Interviewer: What chemical problem does this site pose for a binder?

Designer: It mixes two kinds of surface. One strand and the loops near it offer greasy and aromatic side chains, while a neighbouring helix shows histidines, an asparagine and an acid. A binder has to cover the first without leaving the second unsatisfied. The target is 8-oxo-dGTP diphosphatase, and the binder is a 73-residue miniprotein. Every structure and every binding outcome we discuss is the output of a structure prediction model, not a measurement.

Interviewer: Which sequences do we start from?

Designer: Both are here, and the model finds no settled pose for the starting binder.
Target: MQGYNLVAVFSADGQKMLMCRRIKDPYKGLKNFVGGKIEAGENGVDAAYRELFEETGITREDIALVHLMDFTYPLDPCYVEVYAGQLKRDVPINGEENPLFWSGLDSDFFDMRQYAGEGNIGHIMEHIKLNYDKIFLTKGKFK
Starting binder: MEKIDEEDLPEEILSILKKNGDNGRFRFEPDDTEYILHVLIYKTDEDTVDVKIAFLTEDGRITVMKFRIYLNQ

Predicted starting complex, target first:
Amino acid sequence: MQGYNLVAVFSADGQKMLMCRRIKDPYKGLKNFVGGKIEAGENGVDAAYRELFEETGITREDIALVHLMDFTYPLDPCYVEVYAGQLKRDVPINGEENPLFWSGLDSDFFDMRQYAGEGNIGHIMEHIKLNYDKIFLTKGKFK
Amino acid sequence: MEKIDEEDLPEEILSILKKNGDNGRFRFEPDDTEYILHVLIYKTDEDTVDVKIAFLTEDGRITVMKFRIYLNQ
């Protein structure tokens, strides 16, 4: 079964998250988290750090990723591992595949006309809220 | 995409599909089935509908079922 990942990165001040715009189908034109395929023989956390570095230039020194949740697609079949973390300090971001941008946190993340995954980004944001203390380094509260 | 005949769907899913008709895309969370998180319905042509169902499984994962329904069969 092919595995994929998504990586939610929060800015050092906790006010924004890193997203990309899809330039190819599926979900062309929609916002998504960075991520990609888990390679044969690769463990999931290593794949998450590798994809994050390849797509953004963010390194293991910049962020500690938490394995947040999984989506399973029995009929495809495939699965998606979701990771999240907050940058220890803001760093330059280098996007080569999809355009990258910092997005605010006040949005309807279930809106399928804006976000890839037919509501999955909304479920991810709900799980991030429930796991705030594991993900965020600062003492502020995610709204 | 997996293809499933209308008669093979759970009655809860059939009820949701029939209530909301065949126009456009719909997102809703059924109140009576607490393990179903949402259902999305896309009419792809006059006789076919694509469906995504997301629900929480006992192992704490979100399971997503995507399939196509033929309405006039």
């Amino acid at each position: 079964m092919q595995g994929y990942n998504l990586v939610a990165v929060f800015s050092a001040d906790g006010q924004k998250m890193l997203m990309c715009r899809r330039i190819k189908d599926p979900y062309k034109g929609l916002k998504n988290f960075v991520g990609g395929k888990i390679e044969a023989g690769e463990n999931g956390v290593d794949a998450a750090y590798r994809e994050l570095f390849e797509e953004t230039g963010i390194t293991r020194e910049d962020i500690a990723l938490v394995h947040l949740m999984d989506f399973t697609y029995p009929l495809d079949p495939c699965y998606v591992e979701v990771y999240a973390g907050q940058l220890k300090r803001d760093v330059p971001i280098n996007g080569e595949e999809n355009p990258l941008f910092w997005s605010g946190l006040d949005s309807d993340f279930f809106d399928m006309r804006q976000y890839a995954g037919e509501g999955n980004i909304g479920h991810i944001m709900e799980h991030i809220k429930l796991n705030y203390d594991k993900i965020f380094l600062t003492k502020g509260k995610f709204k | 995409m997996e293809k499933i005949d209308e008669e093979d769907l759970p009655e809860e899913i059939l009820s949701i599909l029939k209530k909301n008709g065949d126009n456009g895309r719909f997102r809703f969370e059924p109140d009576d089935t607490e393990y179903i998180l949402h259902v999305l319905i896309y009419k792809t042509d006059e006789d076919t509908v694509d469906v995504k169902i997301a629900f929480l499984t006992e192992d704490g994962r979100i399971t997503v079922m995507k399939f196509r329904i033929y309405l006039n069969q």

Interviewer: The first design makes one substitution, Asn23Tyr, on the binder's second strand. Is it favourable or unfavourable for binding?

Designer: Neither; it is predicted to be neutral, so the starting sequence remains the parent. Asn23 has no reliable contacts to compare. Tyr23 is modelled against the target's Asp111 and Met112, with its side chain hydrogen-bonding to the backbone of Phe110. Those contacts alone don't lift the design.

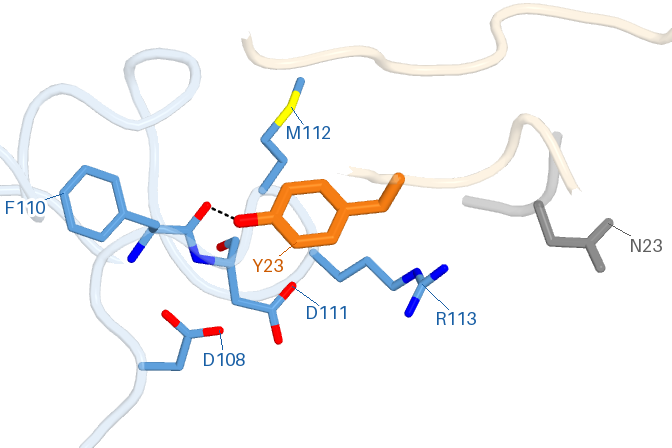
Asn23Tyr, with the old side chain gray, the new one orange, and target residues including Phe110, Asp111 and Met112 blue. Throughout, dashed lines are the polar contacts of just the one model drawn; some don't hold up in repeat predictions, and the text doesn't count them.

Interviewer: Next come Leu37His and Leu40Val on strand three, with Ile62Leu and Met65Glu on strand five. Is this variant a downgrade from the parent?

Designer: Yes, a predicted downgrade, and the parent stands. Neither version has a dependable pose, so no contact explains it. One possible reason is that His37 and Glu65 put polar groups where greasy ones were, but the four changes can't be separated.

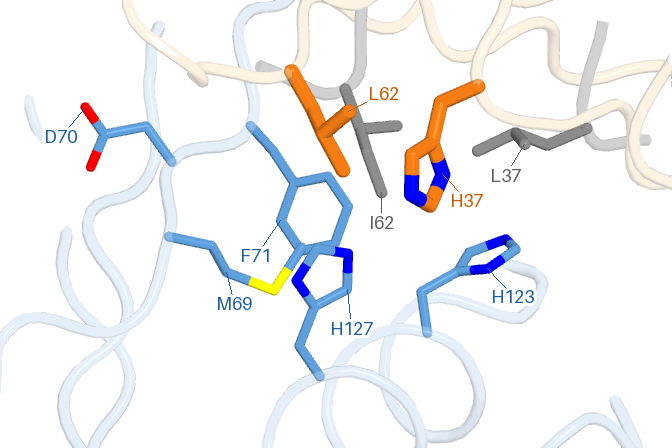
Ile62Leu and Leu37His, shown with the target's Met69, Asp70, Phe71, His123 and His127.

Interviewer: How does a design with Glu2Asp, Leu40Ala, Arg61Tyr and Val64Leu bind compared with the parent?

Designer: More weakly, by prediction, so none of the four is kept. Again there is no trustworthy pose on either side. Ala40 is much smaller than leucine and may give up greasy surface on strand three, though any of the others could share the blame.

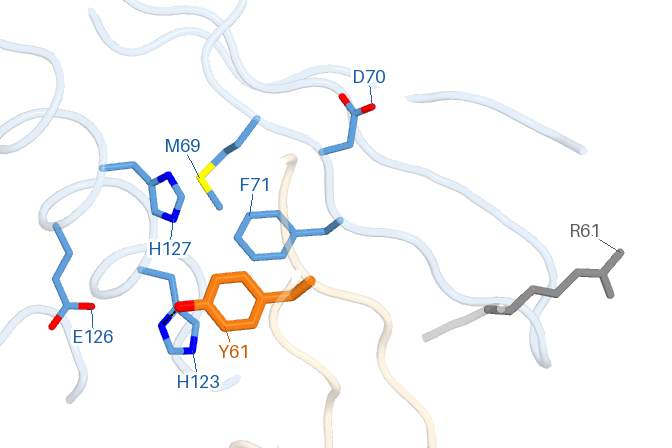
Arg61Tyr, with the old binder laid onto the new pose, near the target's Asp70, Phe71, His123 and Glu126.

Interviewer: How would Tyr42Glu, Ile62Lys and Val64Ile together change engagement with the target?

Designer: They are expected to weaken it, and the parent is unchanged. The contacts are unresolved before and after. Two of the changes place a charge on a strand position that held a largely greasy side chain, which is a plausible cost.

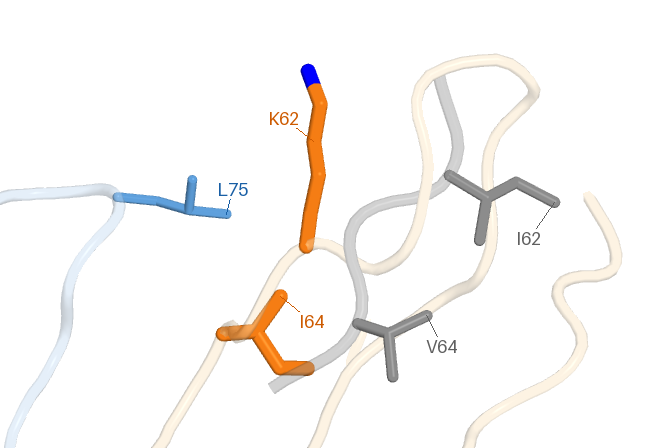
Ile62Lys and Val64Ile, with the old binder laid onto the new pose, near the target's Leu75.

Interviewer: Val64Trp stands alone, again on strand five. Favourable or unfavourable?

Designer: Unfavourable, the model predicts, and valine stays. As a single substitution, it ties the loss to this position. Without a confident pose the contacts can't say why, but tryptophan is far bulkier than valine and may not fit.

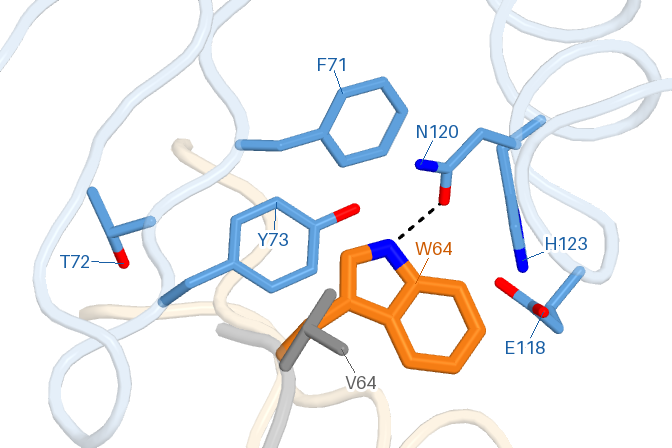
Val64Trp, beside target residues including Phe71, Thr72, Tyr73 and His123.

Interviewer: The next design combines Glu2Tyr on strand one, Leu40Phe on strand three and Leu56Glu on strand four. Is it a downgrade?

Designer: No, a predicted upgrade, and it becomes the parent. A confident pose now appears. Tyr2 rests on the target's Leu75, Phe40 covers Phe110 and His123, and Glu56 hydrogen-bonds to His127. Aromatic groups on greasy surface and an acid beside a histidine are both sensible pairings, but nothing here shows which substitution matters most.

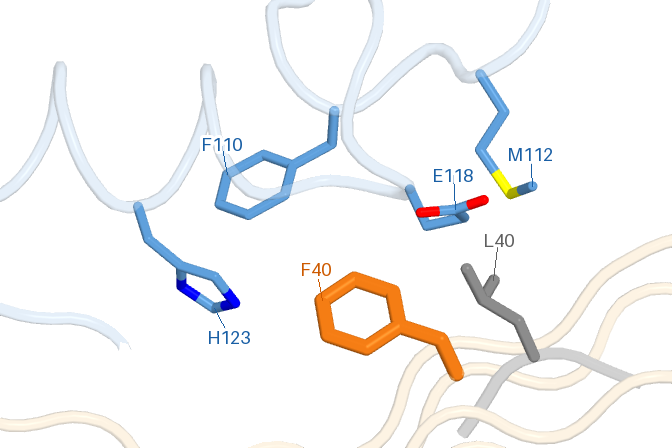
Leu40Phe, with the target's Phe110, Met112, Glu118 and His123.

Interviewer: On that parent, how does Ile62Val bind?

Designer: More tightly, by prediction, and Val62 is carried forward. Ile62 touches the target's Met69, Phe71 and His123, and its backbone pairs with Asp70 and Thr72. Val62 keeps all of that except Met69, while Glu56 gains a hydrogen bond to His123. The smaller side chain perhaps lets the strand sit better.

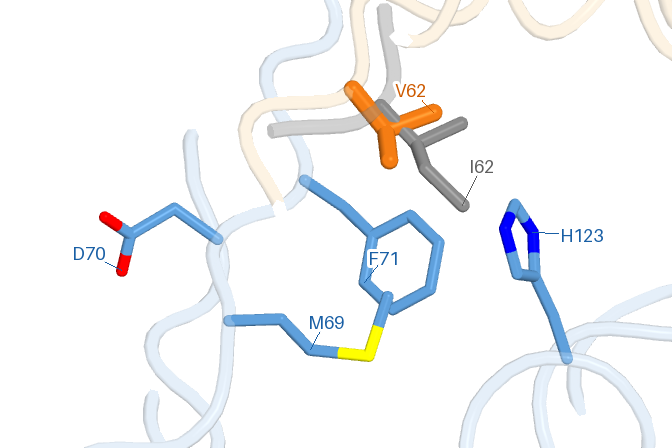
Ile62Val, with the target's Met69, Asp70, Phe71 and His123.

Interviewer: How would Ala54Lys and Glu56Lys on strand four, plus Asp59Glu in a loop, change engagement?

Designer: They are predicted to weaken it severely, so the parent holds. Glu56 had been hydrogen-bonding to the target's His123 and His127, whereas Ala54 and Asp59 had no steady contact. The confident pose disappears. Reversing the charge opposite two histidines is a likely contributor, though not an isolated one.

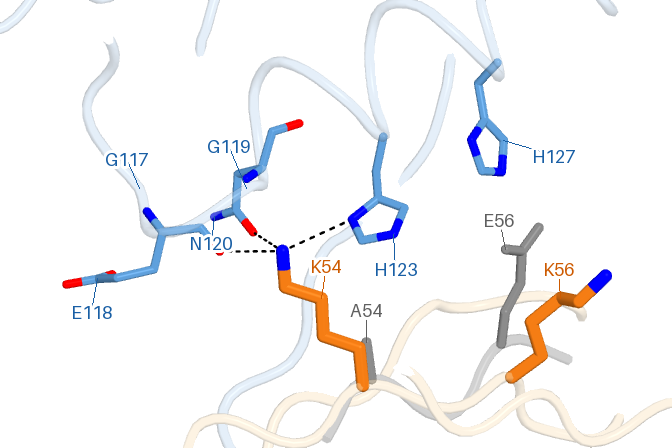
Ala54Lys and Glu56Lys, near target residues including Glu118, Asn120, His123 and His127.

Interviewer: His38Tyr is a single change on strand three. Favourable or unfavourable?

Designer: Neither; it is predicted to be neutral, and His38 stays. His38 sits against the target's His123. Tyr38 keeps that contact, adds Phe110 and hydrogen-bonds to Glu126. Elsewhere, though, Arg27 loses its salt bridge with Glu126 and Lys52 its bond to the backbone of Gly117, so gains and losses may cancel.

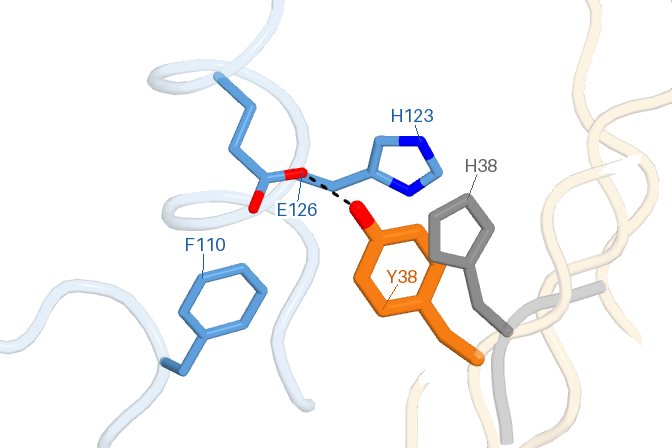
His38Tyr, with the target's Phe110, His123 and Glu126.

Interviewer: Asn23Tyr returns, now with Ala54Asn on strand four and Ile69Val on strand five. Is this a downgrade?

Designer: No, essentially a lateral move in the predictions, and the parent is kept. Tyr23 reaches the target's Asp108, Asp111 and Met112, Asn54 hydrogen-bonds to Asn120 and His123, and Phe40 adds Met112. Residue 69 has no steady contact either way. The contacts look richer, yet they don't explain why the ranking fails to move.

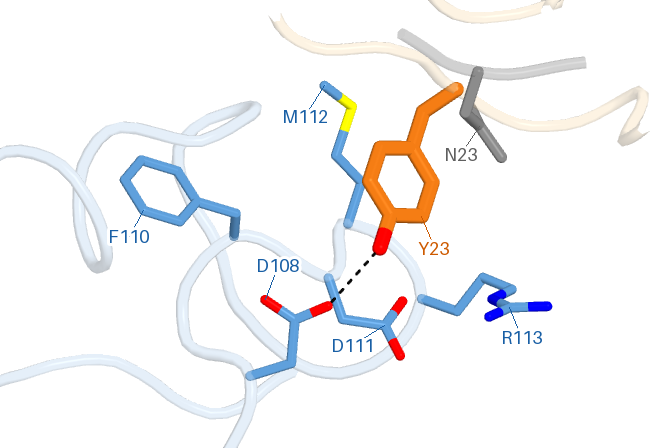
Asn23Tyr, with target residues including Asp108, Phe110, Asp111 and Met112.

Interviewer: How does a design with Phe40Met, Lys52Glu, Val62Leu and Val64Asn bind?

Designer: Far more weakly, by prediction, so all four are dropped. In the parent, Phe40 covers the target's Phe110 and Gly119, Lys52 bonds around Gly117, Glu118 and Asn120, and Val62 and Val64 line Phe71 and pair with its strand. No confident pose survives. Glu52 would put a negative charge beside Glu118, which probably hurts, but four changes came together.

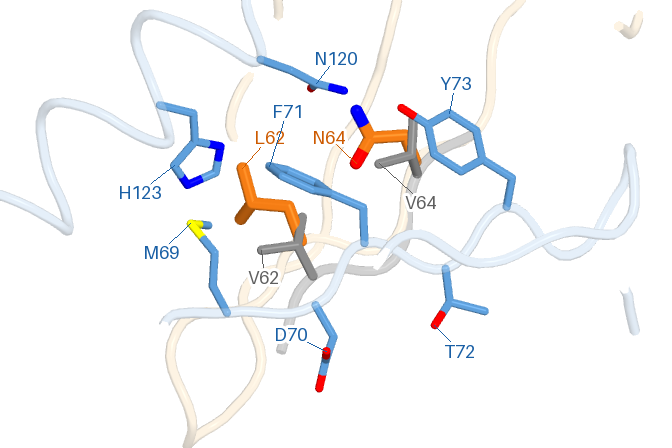
Val62Leu and Val64Asn, laid onto the earlier design's pose, near target residues including Asp70, Phe71, Thr72 and His123.

Interviewer: Lys52Thr tests that strand-four position by itself. How would it change engagement?

Designer: It is predicted to weaken engagement greatly, and Lys52 stays. The lysine side chain hydrogen-bonds to Asn120 and to the backbone of Gly117 and Glu118. Thr52 only touches Glu118. Glu56 and Val62 also lose contact with His123, and new contacts from Phe40 and Phe67 don't compensate. Threonine is shorter and uncharged, so it likely can't replace the lysine.

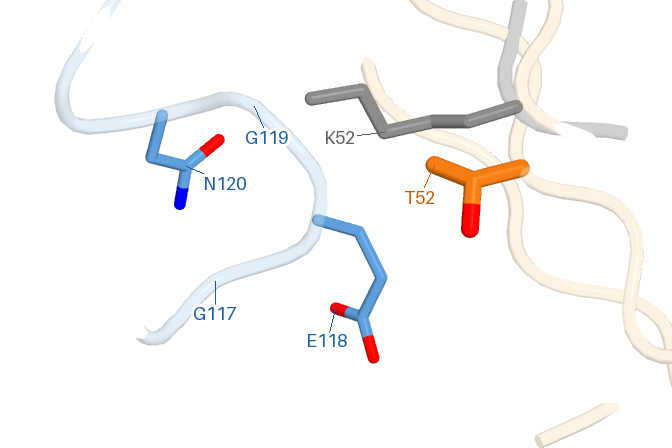
Lys52Thr, with the target's Gly117, Glu118, Gly119 and Asn120.

Interviewer: Asp8Glu is in a loop. Favourable or unfavourable?

Designer: Neither; the prediction is neutral, and Asp8 remains. Neither side chain has a steady contact with the target, and both are acidic. Lys52 does lose its bond to the backbone of Gly117, without a visible penalty.

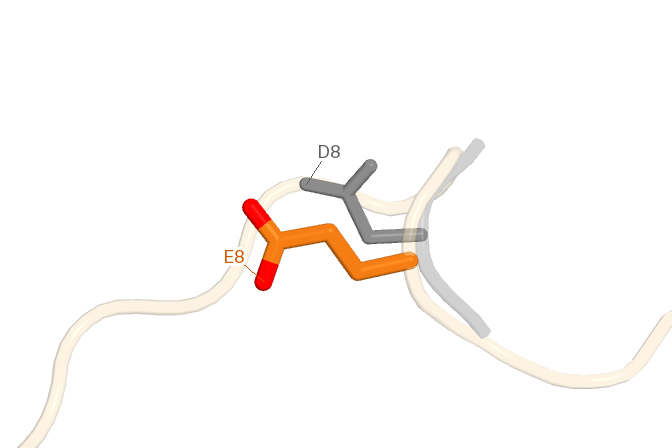
Asp8Glu, with no target residue close enough to be drawn.

Interviewer: What about His38Ile with Gly60His and Val64Leu, the last two on strand five? A downgrade?

Designer: Yes, a large one by prediction, and the parent is retained. His38 had rested on the target's His123, Gly60 had paired backbone to backbone with Asp70, and Val64 had touched Phe71 and Tyr73 while pairing with Thr72. The confident pose is lost, and the contacts can't say which change is responsible.

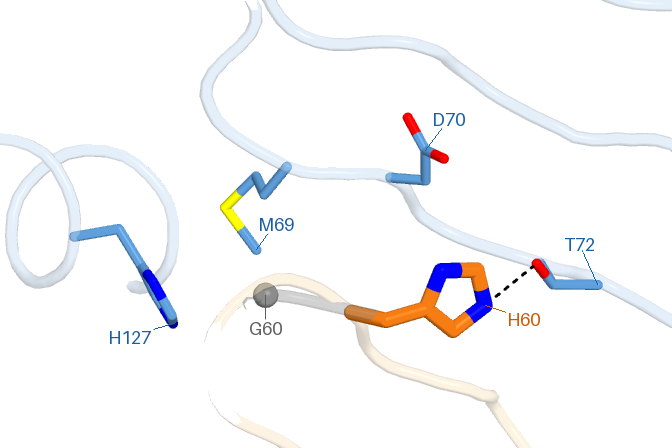
Gly60His, with the target's Met69, Asp70, Thr72 and His127.

Interviewer: How does the design with Arg25Lys on strand two, and Thr63Glu and Lys66Glu on strand five, bind?

Designer: Much more weakly, the model predicts, so the parent keeps its residues. Arg25 had lain on the target's Phe110 and Thr63 on Pro74, while Lys66 only grazed Tyr73 and Glu118. With the pose gone, one candidate reason is the acid at 66 facing Glu118, but the three aren't separated.

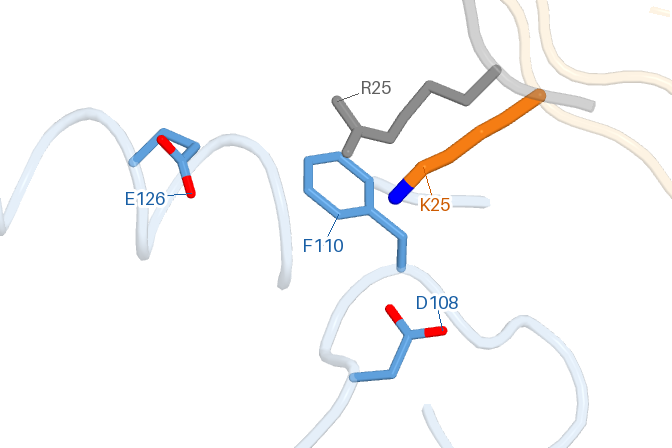
Arg25Lys, with the target's Asp108, Phe110 and Glu126.

Interviewer: How would Tyr2Leu, Tyr42Leu and Arg61Lys together change engagement?

Designer: They are predicted to strengthen it, and all three enter the parent. Leu2 still covers Leu75. Leu42 keeps Met112 and Glu118 but gives up the tyrosine's hydrogen bonds to the backbone of Glu118 and Gly119. Lys61 forms a salt bridge with Asp70, a natural pairing of charges, where Arg61 scarcely reached it. Phe40 gains Met112, but Arg25, Arg27 and Lys52 each lose a contact, so the credit can't be assigned.

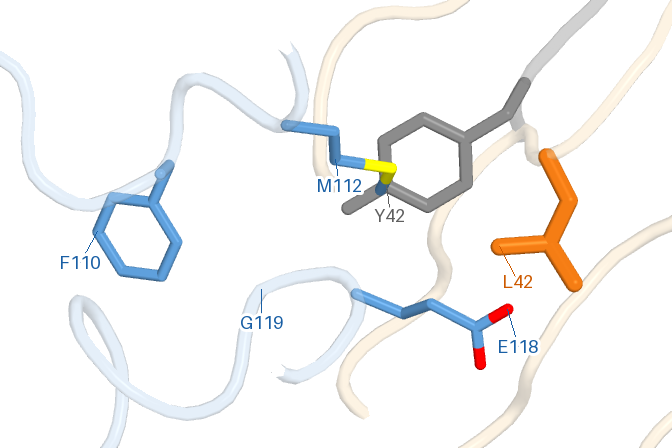
Tyr42Leu, with the target's Phe110, Met112, Glu118 and Gly119.

Interviewer: Asn23Tyr is now tried alone on this parent. Favourable or unfavourable?

Designer: Favourable, by prediction, and Tyr23 is carried forward. Asn23 has no steady contact, while Tyr23 lies against the target's Phe110, and Lys52 regains its bond to the backbone of Gly117. An aromatic beside an aromatic is a reasonable explanation. Since the same change was neutral on the starting design, its value seems to depend on the surrounding sequence.

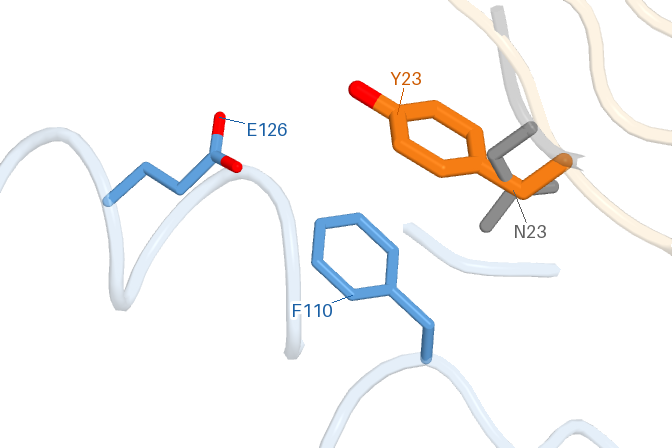
Asn23Tyr, with the target's Phe110 and Glu126.

Interviewer: Glu34Pro, in a loop, joins His38Tyr and Ala54Asn. Is that a downgrade?

Designer: No, a lateral move in the predictions, and the parent stays put. Tyr38 keeps His123 and adds Phe110 and a hydrogen bond to Glu126. Asn54 bonds to Asn120 and His123, which Ala54 hardly met. Residue 34 has no steady contact in either version. Leu42 loses Met112, which may offset part of the gain.

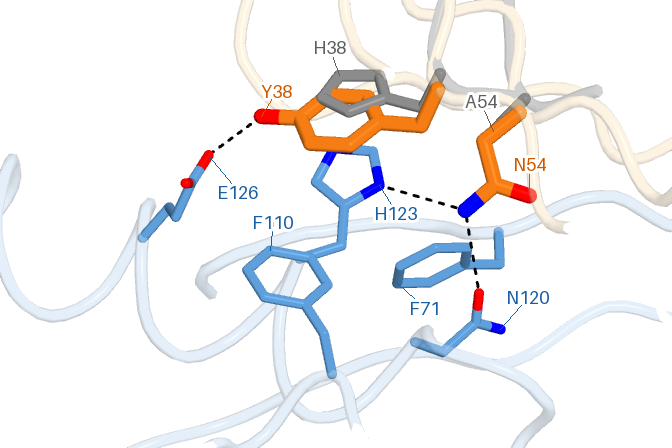
His38Tyr and Ala54Asn, with target residues including Phe110, Asn120, His123 and Glu126.

Interviewer: The same pair, His38Tyr and Ala54Asn, now comes with Phe26Val on strand two and Lys66Pro on strand five. How does it bind?

Designer: More tightly, by prediction, and all four substitutions are adopted. Tyr38 covers Phe110 and His123, and Asn54 again bonds to Asn120 and His123. Pro66 swaps the lysine's salt bridge with Glu118 for contact with Leu75, a greasy match. Residue 26 has no steady contact before or after. The pair was neutral alongside Glu34Pro, so the difference lies in the accompanying changes, but which one matters is unresolved.

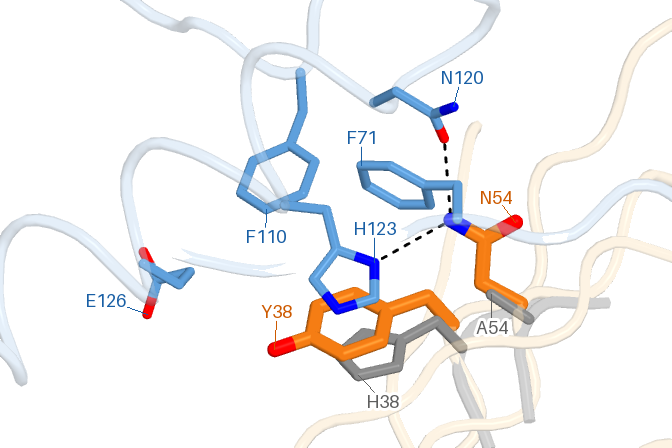
His38Tyr and Ala54Asn, with target residues including Phe71, Phe110, Asn120 and His123.

Interviewer: Which design is best overall?

Designer: This last one, predicted to rank far above the start and with a confident modelled interface.
Final binder: MLKIDEEDLPEEILSILKKNGDYGRVRFEPDDTEYILYVFILKTDEDTVDVKINFETEDGKVTVMPFRIYLNQ

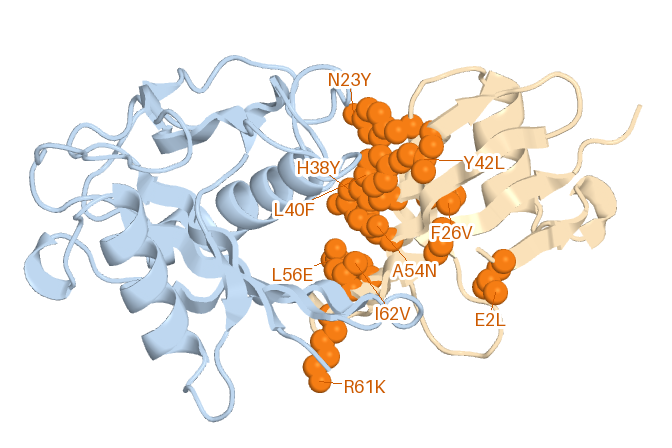
The whole final complex, with the target pale blue, the binder pale orange, and side chains that differ from the start as orange spheres.

Interviewer: What does this target want from a binder?

Designer: The predictions favour a lysine at 52 most clearly: replacing it alone is very costly, and its side chain serves Gly117, Glu118 and Asn120. On strand five they favour valine at 62 and 64, lining Phe71 and pairing with the target's strand. Val62 beat isoleucine directly. At 64, no replacement helped, though only tryptophan was tested alone.

Around Phe110, aromatics look right at 23, 38 and 40, with Tyr23 supported by a single substitution in the later parent. Leu75 seems to suit greasy contacts from residues 2 and 66. Facing the helix, Glu56 and Asn54 offer hydrogen bonds to its histidines, and Lys61 can pair with Asp70. These rest on combined changes, so they are held more loosely.

What the predictions disfavour is losing Lys52 or putting tryptophan at 64. More tentatively, they warn against lysine at 56, and against acids at 52, 63 and 66. Extra contacts alone aren't a reliable guide, since several designs gained them without any predicted improvement.